# Side-chain changes in a minibinder against a probable 2-phosphosulfolactate phosphatase

The target was a probable 2-phosphosulfolactate phosphatase from Planctomycetaceae.

Target sequence: MPTEIRTCLLPLLSEPEDYSGSVAVILDILRASSTISYALNSGATAVIPCEEIEEAQQIADELKQASGEEVLLGGERMGVMIEGFDLDNSPARYPAETVAGKQIVFTTSNGTRALKHALQARRILIGSFLCLDAVVNELKKSEGVVYLVCAGTDGSVTGEDCLCAGAIATELQNQTDQELVLDDSTRIVIDHYRSQIQHEEGVLKGIRASLGGRNLIRRGFEDDIRLCSERGLIPGVPEYHHQSGTITLTTGA

Starting binder sequence: SIEELRALLARLKRKIRELIASGASAPLIDFYRNNYRQAAALLAAREARASSSSSSSDRRRRRRRRR

The two are predicted to dock like this:
């Protein structure tokens, strides 16, 4: 059971060293974290996060040459599929018939940067509403500090990332009699989550009202908001592995 | 747990039925169907392990007691 929860509202509000020894949970709810979680649950063997488009292309080419294995390029810049990529950042594009048995090289503007910022963490989990219950159960097995890392959007705090951070923190509190040490950012996101769930479909409505939600609605991706708001549909934990630089899904025993 | 996976499948089944009845788009319905298939496969695998272990243990205990 963790003893402390911290929340980073934006990566720029922390130093990489702040994560040392912690279990970090990367939150980019609309859409990177949700898309990664769904792709892995659909049978993608790994997701390989990259910061740069050219890096992603190079890694994909090397993987194809080395094994003849099918490799897909996924991601976005400015909400738009990258020219020459196979897939954008919509979860609906990552069903089993597309991704099963394949590796996905993945790059987005904010989520992959947030992950790279947290590399000094002892463990790095990918958080989403889709895998929330599995992530909470995994965090209960840890000791010390859990660090909830909100990716934000282009340097702005986003309500959807905060809402999921609040949900994770609230569930951790509810599952122990121990008083957890909370920083002020964690208290704030808990209050946001608790306020939103007092209303019918409060998570969905809270995400729709958020900066990320409004951006997706404006761009015609409103269905993605509903998909990313579903809680506990994925009974596995996406984890980034420092040695391989890959994200894989672990389903509990 | 097996119980949690069963609850998840029931929830997904209800959601799929509601979406079909409301005339929701095929891509939206297919998202939940894909999740249903993955959870069902995981449940089947865990039930097979639990059933195999339990049956083997029970047969071994019965043979010893019937001597």
């Amino acid at each position: 059971m963790p003893t402390e929860i911290r929340t980073c509202l934006l990566p720029l509000l922390s130093e990489p060293e702040d994560y040392s020894g912690s279990v970090a949970v990367i939150l980019d709810i609309l859409r990177a974290s949700s898309t990664i979680s769904y792709a892995l649950n659909s049978g993608a063997t790994a997701v390989i996060p990259c910061e740069e488009i050219e890096e992603a292309q190079q890694i994909a080419d090397e993987l194809k040459q080395a094994s003849g294995e099918e490799v897909l390029l996924g991601g976005e810049r400015m909400g738009v599929m990258i020219e020459g990529f196979d897939l954008d950042n919509s979860p609906a594009r990552y069903p089993a018939e597309t991704v099963a048995g394949k590796q996905i090289v993945f790059t987005t503007s904010n989520g992959t940067r947030a992950l790279k910022h947290a590399l000094q963490a002892r463990r790095i989990l990918i958080g989403s509403f889709l895998c929330l219950d599995a992530v909470v159960n995994e965090l209960k097995k840890s000791e010390g500090v859990v660090y909830l890392v909100c990716a934000g959007t282009d340097g702005s705090v986003t309500g959807e990332d905060c809402l999921c951070a609040g949900a994770i923190a609230t569930e951790l509190q509810n599952q122990t009699d121990q008083e957890l040490v909370l920083d002020d950012s964690t208290r704030i996101v808990i209050d946001h989550y608790r306020s939103q769930i007092q209303h019918e479909e409060g998570v969905l409505k809270g995400i729709r009202a958020s900066l990320g939600g409004r951006n997706l609605i404006r761009r015609g991706f409103e269905d993605d908001i509903r998909l990313c708001s579903e809680r506990g549909l994925i009974p596995g934990v996406p984890e980034y592995h420092h040695q391989s630089g890959t994200i894989t899904l672990t389903t509990g025993a | 747990s097996i119980e949690e996976l069963r609850a998840l499948l029931a929830r997904l089944k209800r959601k799929i039925r509601e979406l079909i009845a409301s005339g929701a788009s095929a891509p939206l319905i297919d998202f939940y169907r894909n999740n249903y298939r993955q959870a069902a496969a995981l449940l089947a695998a865990r039930e097979a392990r639990a059933s195999s272990s339990s049956s083997s243990s029970d047969r071994r205990r019965r043979r010893r007691r019937r001597r």

All structures and outcomes described here were computed rather than measured, with each predicted complex judged at its binding interface.

## Trial 1: R11K/S25R

The first parent, meaning the best design so far, was the starting binder. Its Arg11, in helix 1, formed a salt bridge with target Glu230 and a hydrogen bond to the backbone of target Arg231. Its loop residue Ser25 only grazed target Asp223.

Once R11K/S25R was introduced, the design became a weaker predicted binder and was discarded. It could not be placed reliably on the target, so its contacts were unknown. Lysine keeps arginine's charge but has less reach and fewer hydrogen-bond donors, which may have mattered, although the bulky new Arg25 could equally have been responsible.

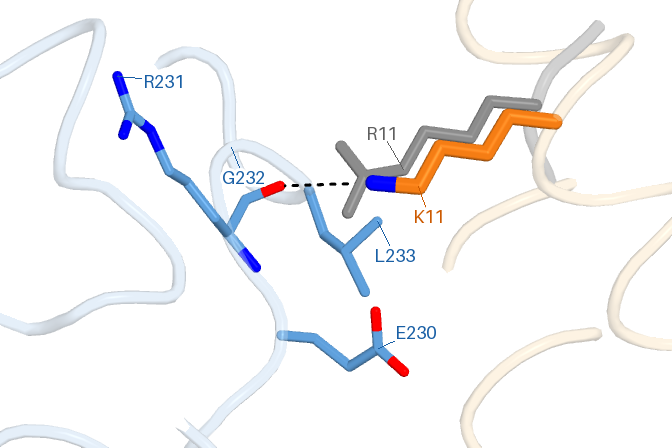
R11K near target Glu230 and Arg231, with the old side chain in gray, the new one in orange and the target's residues in blue. These views use one predicted model apiece and draw its polar contacts as dashes; a bond that most other predictions lack is treated as absent in the text.

## Trial 2: L28I/N34Y

Both mutations fell in binder helix 2. Leu28 rested against target Arg226 and Leu227. Asn34 hydrogen-bonded to the target's Tyr38, Ser42 and Ala96 backbone, and lay against Tyr38 and Pro95.

As I read the prediction, L28I/N34Y was a loss for binding, and the parent stayed. No dependable binding arrangement emerged. A large tyrosine ring would plausibly struggle to reproduce asparagine's compact hydrogen bonding, but this trial alone could not separate the mutations.

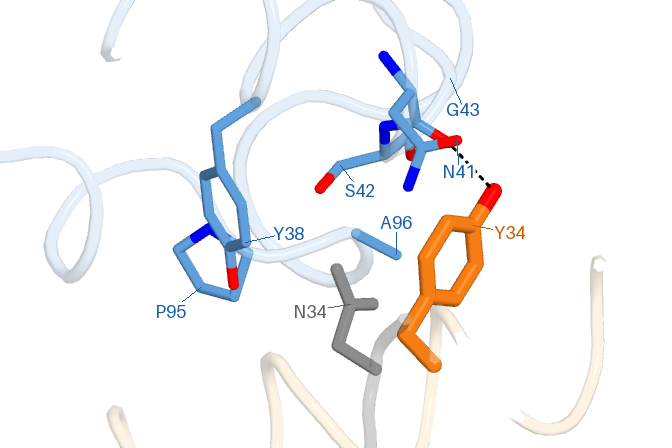
N34Y with target Tyr38, Ser42, Pro95 and Ala96.

## Trial 3: R11A/R46K

Binder Arg11, the partner of target Glu230 and Arg231, was mutated together with Arg46. The latter, in helix 2, touched target Gly252 and hydrogen-bonded to its backbone.

In this model, R11A/R46K appeared to leave the binder worse at binding the target, and it was dropped. Its position on the target was uncertain. Alanine can make neither of Arg11's polar interactions, and a second setback involving this position suggested that arginine was useful there, without isolating its effect.

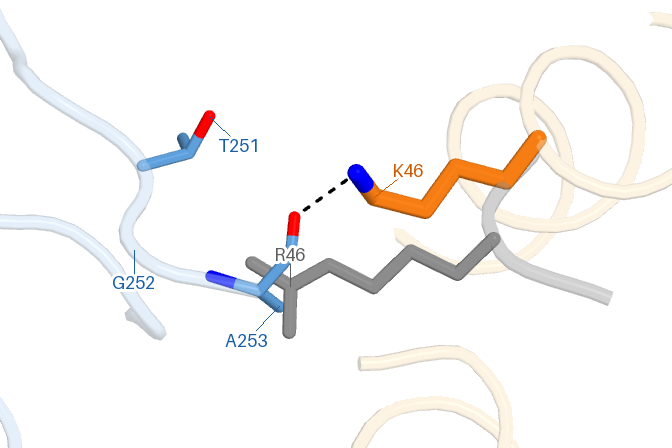
R46K beside target Thr251, Gly252 and Ala253.

## Trial 4: R37E/R59E

These mutations reversed the charges of binder Arg37, in helix 2, and Arg59, in a loop. Neither had a steady contact with the target.

Relative to the parent, R37E/R59E did not appreciably alter the predicted association, and it was not adopted. The glutamates also stayed clear of the target, while binder Tyr32 gained a contact with target Leu227. Charge at these positions seemed to matter little, probably because they lay outside the interface.

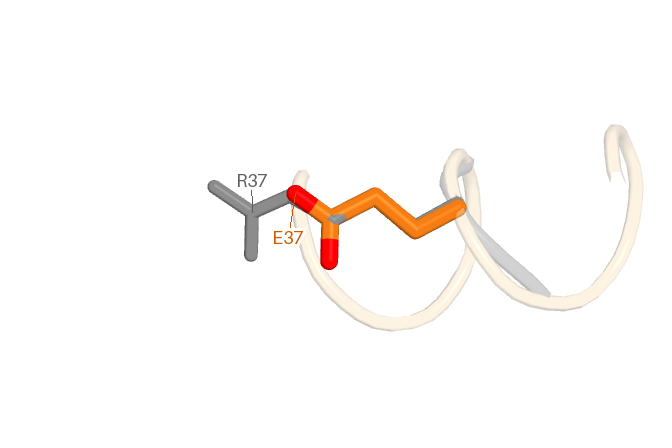
R37E, with no target residue close enough to be drawn.

## Trial 5: L42A

Binder Leu42, in helix 2, leaned on target Pro235 and Thr251.

Predicted binding of the target deteriorated after L42A, so leucine was retained. The variant had no trustworthy docked structure, but here the loss belonged to a single mutation. Alanine's methyl group was probably too short to cover the surface that leucine had reached.

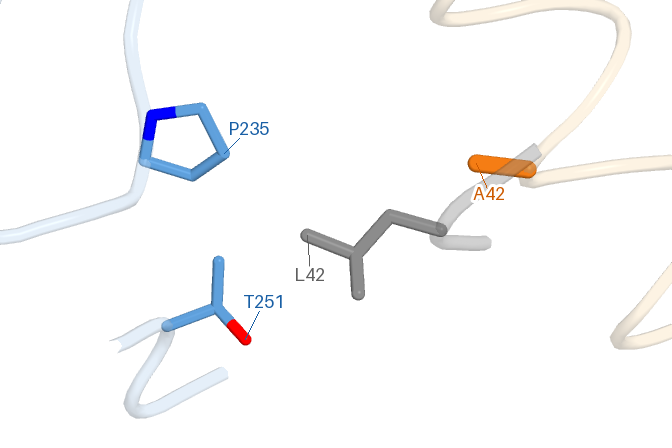
L42A next to target Pro235 and Thr251.

## Trial 6: L28I

This time binder Leu28, which contacted target Arg226 and Leu227, was mutated alone.

With L28I in place, the design became a tighter predicted binder and the new parent. Ile28 kept the contact with target Leu227 and met Asp223 instead of Arg226. Isoleucine is similarly hydrophobic but branches nearer the backbone, a shape that may have fitted this target helix better.

The contacts did not fully explain the gain, since binder Arg11 lost its salt bridge and binder Asn34 its hydrogen bond to target Ala96. In hindsight, N34Y became the likelier cause of the loss in trial 2.

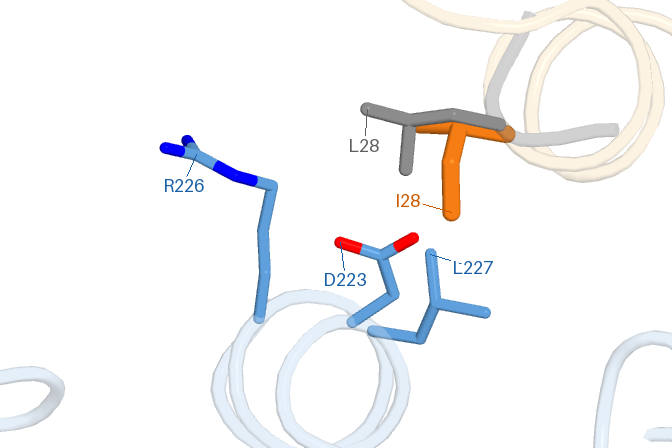
L28I with target Asp223, Arg226 and Leu227.

## Trial 7: K15R/F31Y

In the new parent, binder Lys15 of helix 1 formed a salt bridge with target Glu230 while sitting near the like charge of target Arg226. Binder Phe31, in helix 2, nestled against target Tyr38, Leu130 and Leu227.

The way I see it, K15R/F31Y was a large loss for predicted binding, and it was set aside. The complex was too uncertain to yield contacts. Tyrosine's hydroxyl may have been hard to accommodate among largely nonpolar neighbors, or Arg15 may have brought its charge closer to target Arg226.

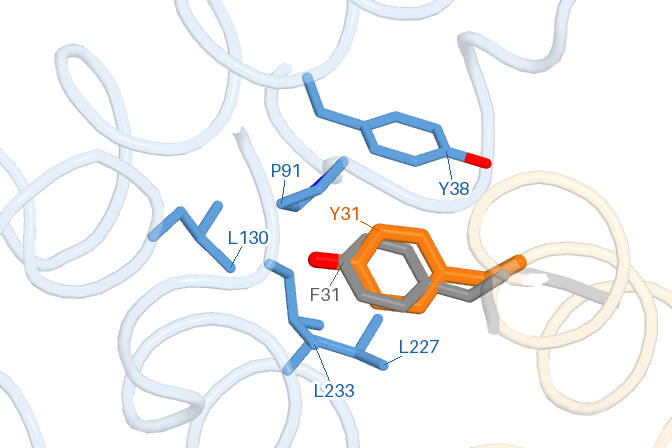
F31Y among target Tyr38, Pro91, Leu130, Leu227 and Leu233.

## Trial 8: N35L/A39N

Binder Asn35 touched target Tyr38 and hydrogen-bonded to target Asn41. Binder Ala39, one turn further along helix 2, made no lasting contact.

In the model, N35L/A39N appeared to leave the binder far better at binding the target, and both mutations entered the parent. Leu35 lay against target Tyr38, Leu233 and Ile234. Asn39 hydrogen-bonded to the backbone of target Leu233 and touched Pro235. Elsewhere, binder Phe31 gained contacts with target Pro91 and Ala92 and a backbone hydrogen bond to target Tyr38, while binder Leu42 lost touch with Pro235.

Leucine probably suited this hydrophobic patch better than an amide, while Asn39 supplied a partner for the target's loop backbone. The credit belonged to the pair.

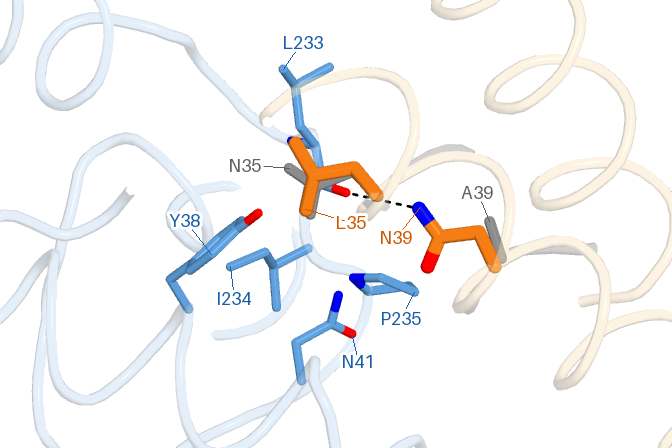
N35L/A39N with target Tyr38, Asn41, Leu233, Ile234 and Pro235.

## Trial 9: R33K

Binder Arg33 sat in helix 2 without consistently touching the target.

Compared with the parent, R33K left the predicted association essentially unchanged and was not kept. Lys33 found no partner either, as might be expected of a charge-preserving swap away from the binding face.

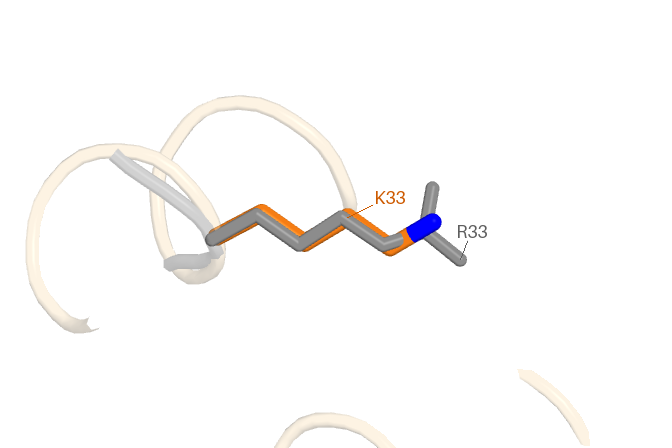
R33K, with no target residue near enough to be shown.

## Trial 10: L42Q

By now, binder Leu42 contacted only target Thr251.

Modelled binding remained comparable after L42Q, and the parent stood. Gln42 also rested on target Thr251. Together with L42A, this suggested that side-chain length mattered more than strict hydrophobicity. The parents differed, however, and binder Asn39 now covered target Pro235, which may have made the position more forgiving.

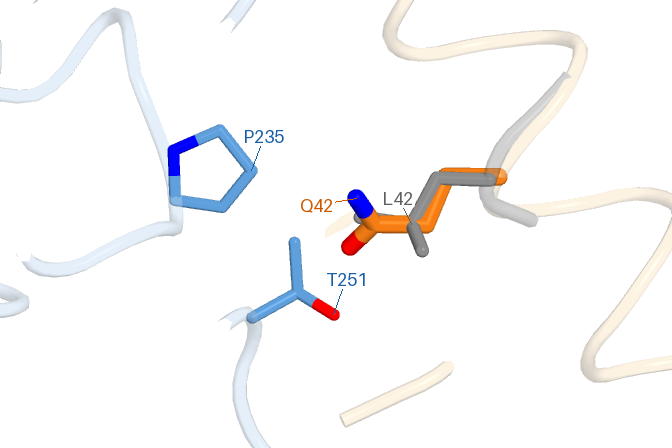
L42Q beside target Pro235 and Thr251.

## Trial 11: R46S

In this parent, binder Arg46 hydrogen-bonded to the backbone of target Thr251 and Gly252.

Once R46S was introduced, the binder was predicted to be neither tighter nor weaker, and Arg46 stayed. Ser46 had no steady target contact, so those hydrogen bonds were apparently dispensable. Bonds to the end of a chain may contribute little when water can replace them. This also pointed tentatively to R11A as the problem in trial 3.

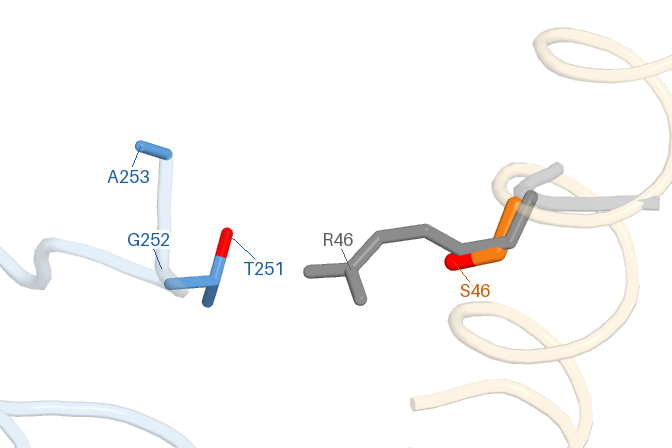
R46S near target Thr251, Gly252 and Ala253.

## Trial 12: D30L/F31N

Binder Asp30, in helix 2, merely brushed target Tyr38. Its neighbor Phe31 contacted target Tyr38, Pro91, Ala92, Leu130 and Leu227, and its backbone hydrogen-bonded to Tyr38.

To my eye, D30L/F31N was a non-event for predicted binding, and it was not carried forward. Leu30 made no stable contact. Asn31 kept the backbone hydrogen bond and still touched target Ala92 and Leu227, while binder Ile28 lost contact with Leu227. The contacts did not explain why so much packing could go at no evident cost. At least alongside Leu30, an aromatic ring was not essential.

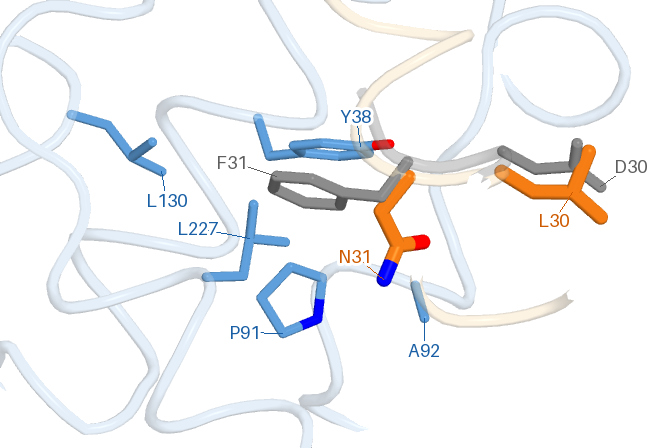
D30L/F31N with target Tyr38, Pro91, Ala92, Leu130 and Leu227.

## Trial 13: L35A/N39Q

Binder Leu35 lay against target Tyr38, Leu233 and Ile234. Binder Asn39 bonded to the backbone of target Leu233 and touched Pro235.

In this model, L35A/N39Q appeared to make the binder much worse at binding the target, and it was rejected. The binder shifted on the target. Ala35 only skimmed target Leu233, and Gln39 kept the backbone hydrogen bond but lost Pro235. In helix 1, Leu5 parted from target Pro235, Arg11 from the Arg231 backbone and Lys15 from Glu230. A new hydrogen bond between binder Gln38 and target Asn41 did not compensate.

Losing leucine's bulk plausibly unseated the binder, although the longer Gln39 could also have displaced it.

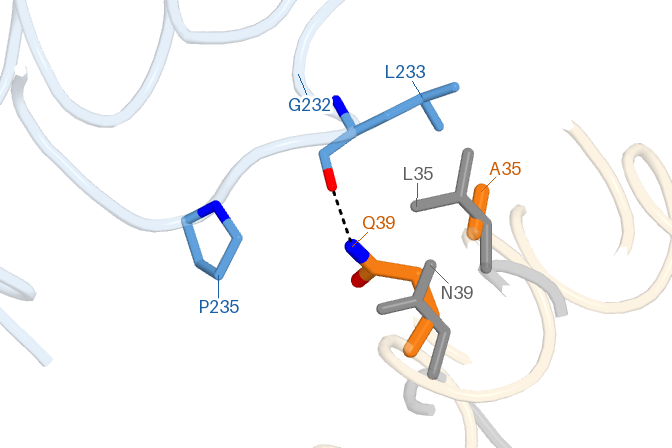
L35A/N39Q near target Gly232, Leu233 and Pro235, with the old binder laid onto the new pose.

## Trial 14: K13R/A40S

Neither binder Lys13, in helix 1, nor Ala40, in helix 2, regularly met the target.

Relative to the parent, K13R/A40S made no real difference to the computed association and was left behind. Arg13 and Ser40 likewise stayed out of contact, which probably explained the tolerance.

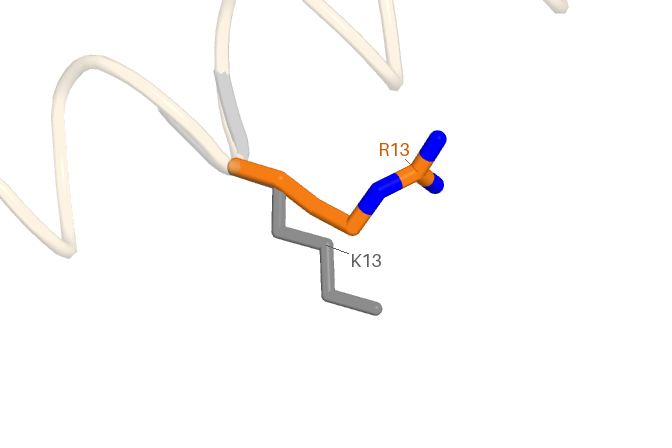
K13R, with no target residue within drawing range.

## Trial 15: F31H/R46Q

Binder Phe31 occupied the patch formed by target Tyr38, Pro91, Ala92, Leu130 and Leu227. Binder Arg46 bonded to the backbone of target Thr251 and Gly252.

Predicted binding deteriorated sharply after F31H/R46Q, and the parent was retained. No convincing placement was found. Because R46S had been tolerated, suspicion fell mainly on His31. Polarity alone was an inadequate explanation, given the result with Asn31. A rigid ring bearing polar atoms, as in histidine or tyrosine, may have fitted poorly where a smaller amide could adjust, but none of these was tested alone.

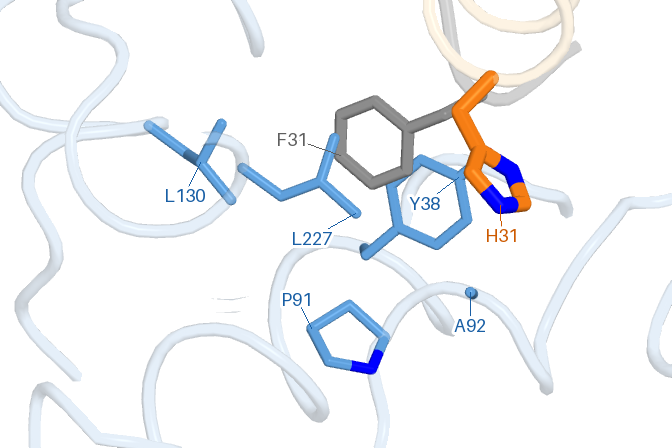
F31H among target Tyr38, Pro91, Ala92, Leu130 and Leu227.

## Trial 16: S1M/Q38V

Binder Ser1, at the N-terminus, had no persistent target contact. Binder Gln38, in helix 2, lay against target Asn41 and Ser42.

Once S1M/Q38V was introduced, the design became a tighter predicted binder, and both mutations were kept. Met1 reached target Gly252, and Val38 touched only target Asn41, while binder Leu35 lost its contact with target Ile234. Methionine may have added useful packing, and compact valine may have settled more readily than flexible glutamine. Their contributions could not be separated.

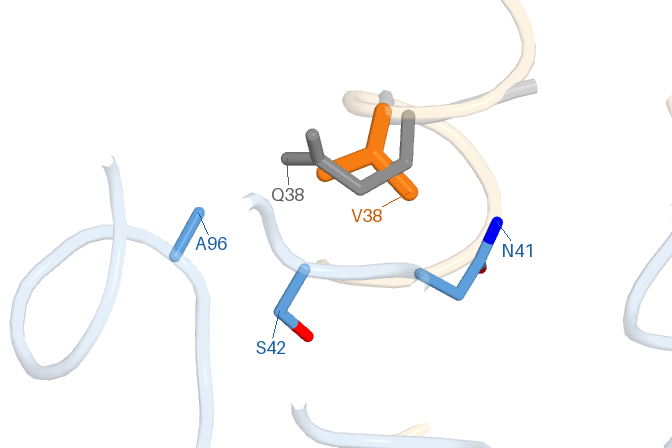
Q38V with target Asn41, Ser42 and Ala96.

## The best design and what this target wants

The design from trial 16 was best overall, carrying S1M/L28I/N35L/Q38V/A39N. It had a confidently modelled interface and was predicted to bind far better than the start.

Final binder sequence: MIEELRALLARLKRKIRELIASGASAPIIDFYRNLYRVNAALLAAREARASSSSSSSDRRRRRRRRR

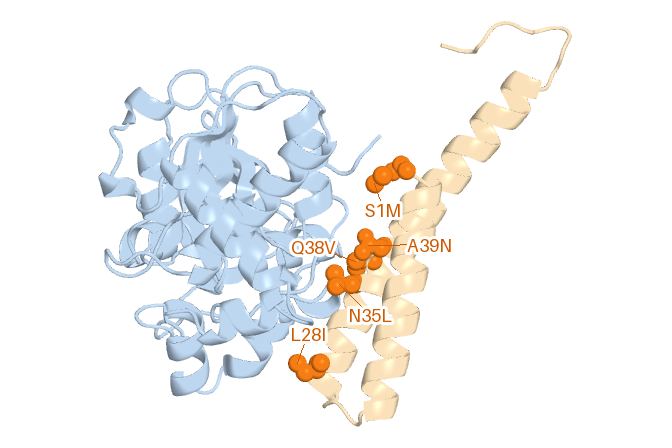
The whole final complex, with the target in pale blue, the binder in pale orange and the side chains that differ from the start as orange spheres.

The predictions favored a largely hydrophobic face on binder helix 2, with isoleucine at 28 against target Asp223 and Leu227, and leucine at 35 against target Tyr38 and Leu233. Leu35 was favored together with Asn39, which still touched target Pro235 in the final model, though its backbone hydrogen bond was no longer evident. Phenylalanine at 31 covered the patch around target Leu130, although asparagine was tolerated alongside Leu30. Position 42 accepted leucine or glutamine against target Thr251, and Met1 with Val38 gave a further predicted gain.

Binder Leu5, Leu8, Leu12 and Tyr32 between them covered target Leu233 and Pro235, but were never varied. Polar support came from binder Arg11 at the target Arg231 backbone, Lys15 and Tyr32 at target Glu230, and Asn34 at target Tyr38 and Ser42. Binder positions 13, 33, 37, 40 and 59 tolerated the changes tried, and 46 tolerated serine.

The predictions argued against alanine at binder position 42. On the less certain evidence of paired mutations, they also disfavored replacing Arg11, placing tyrosine at 34, placing tyrosine or histidine at 31, and combining alanine at 35 with glutamine at 39.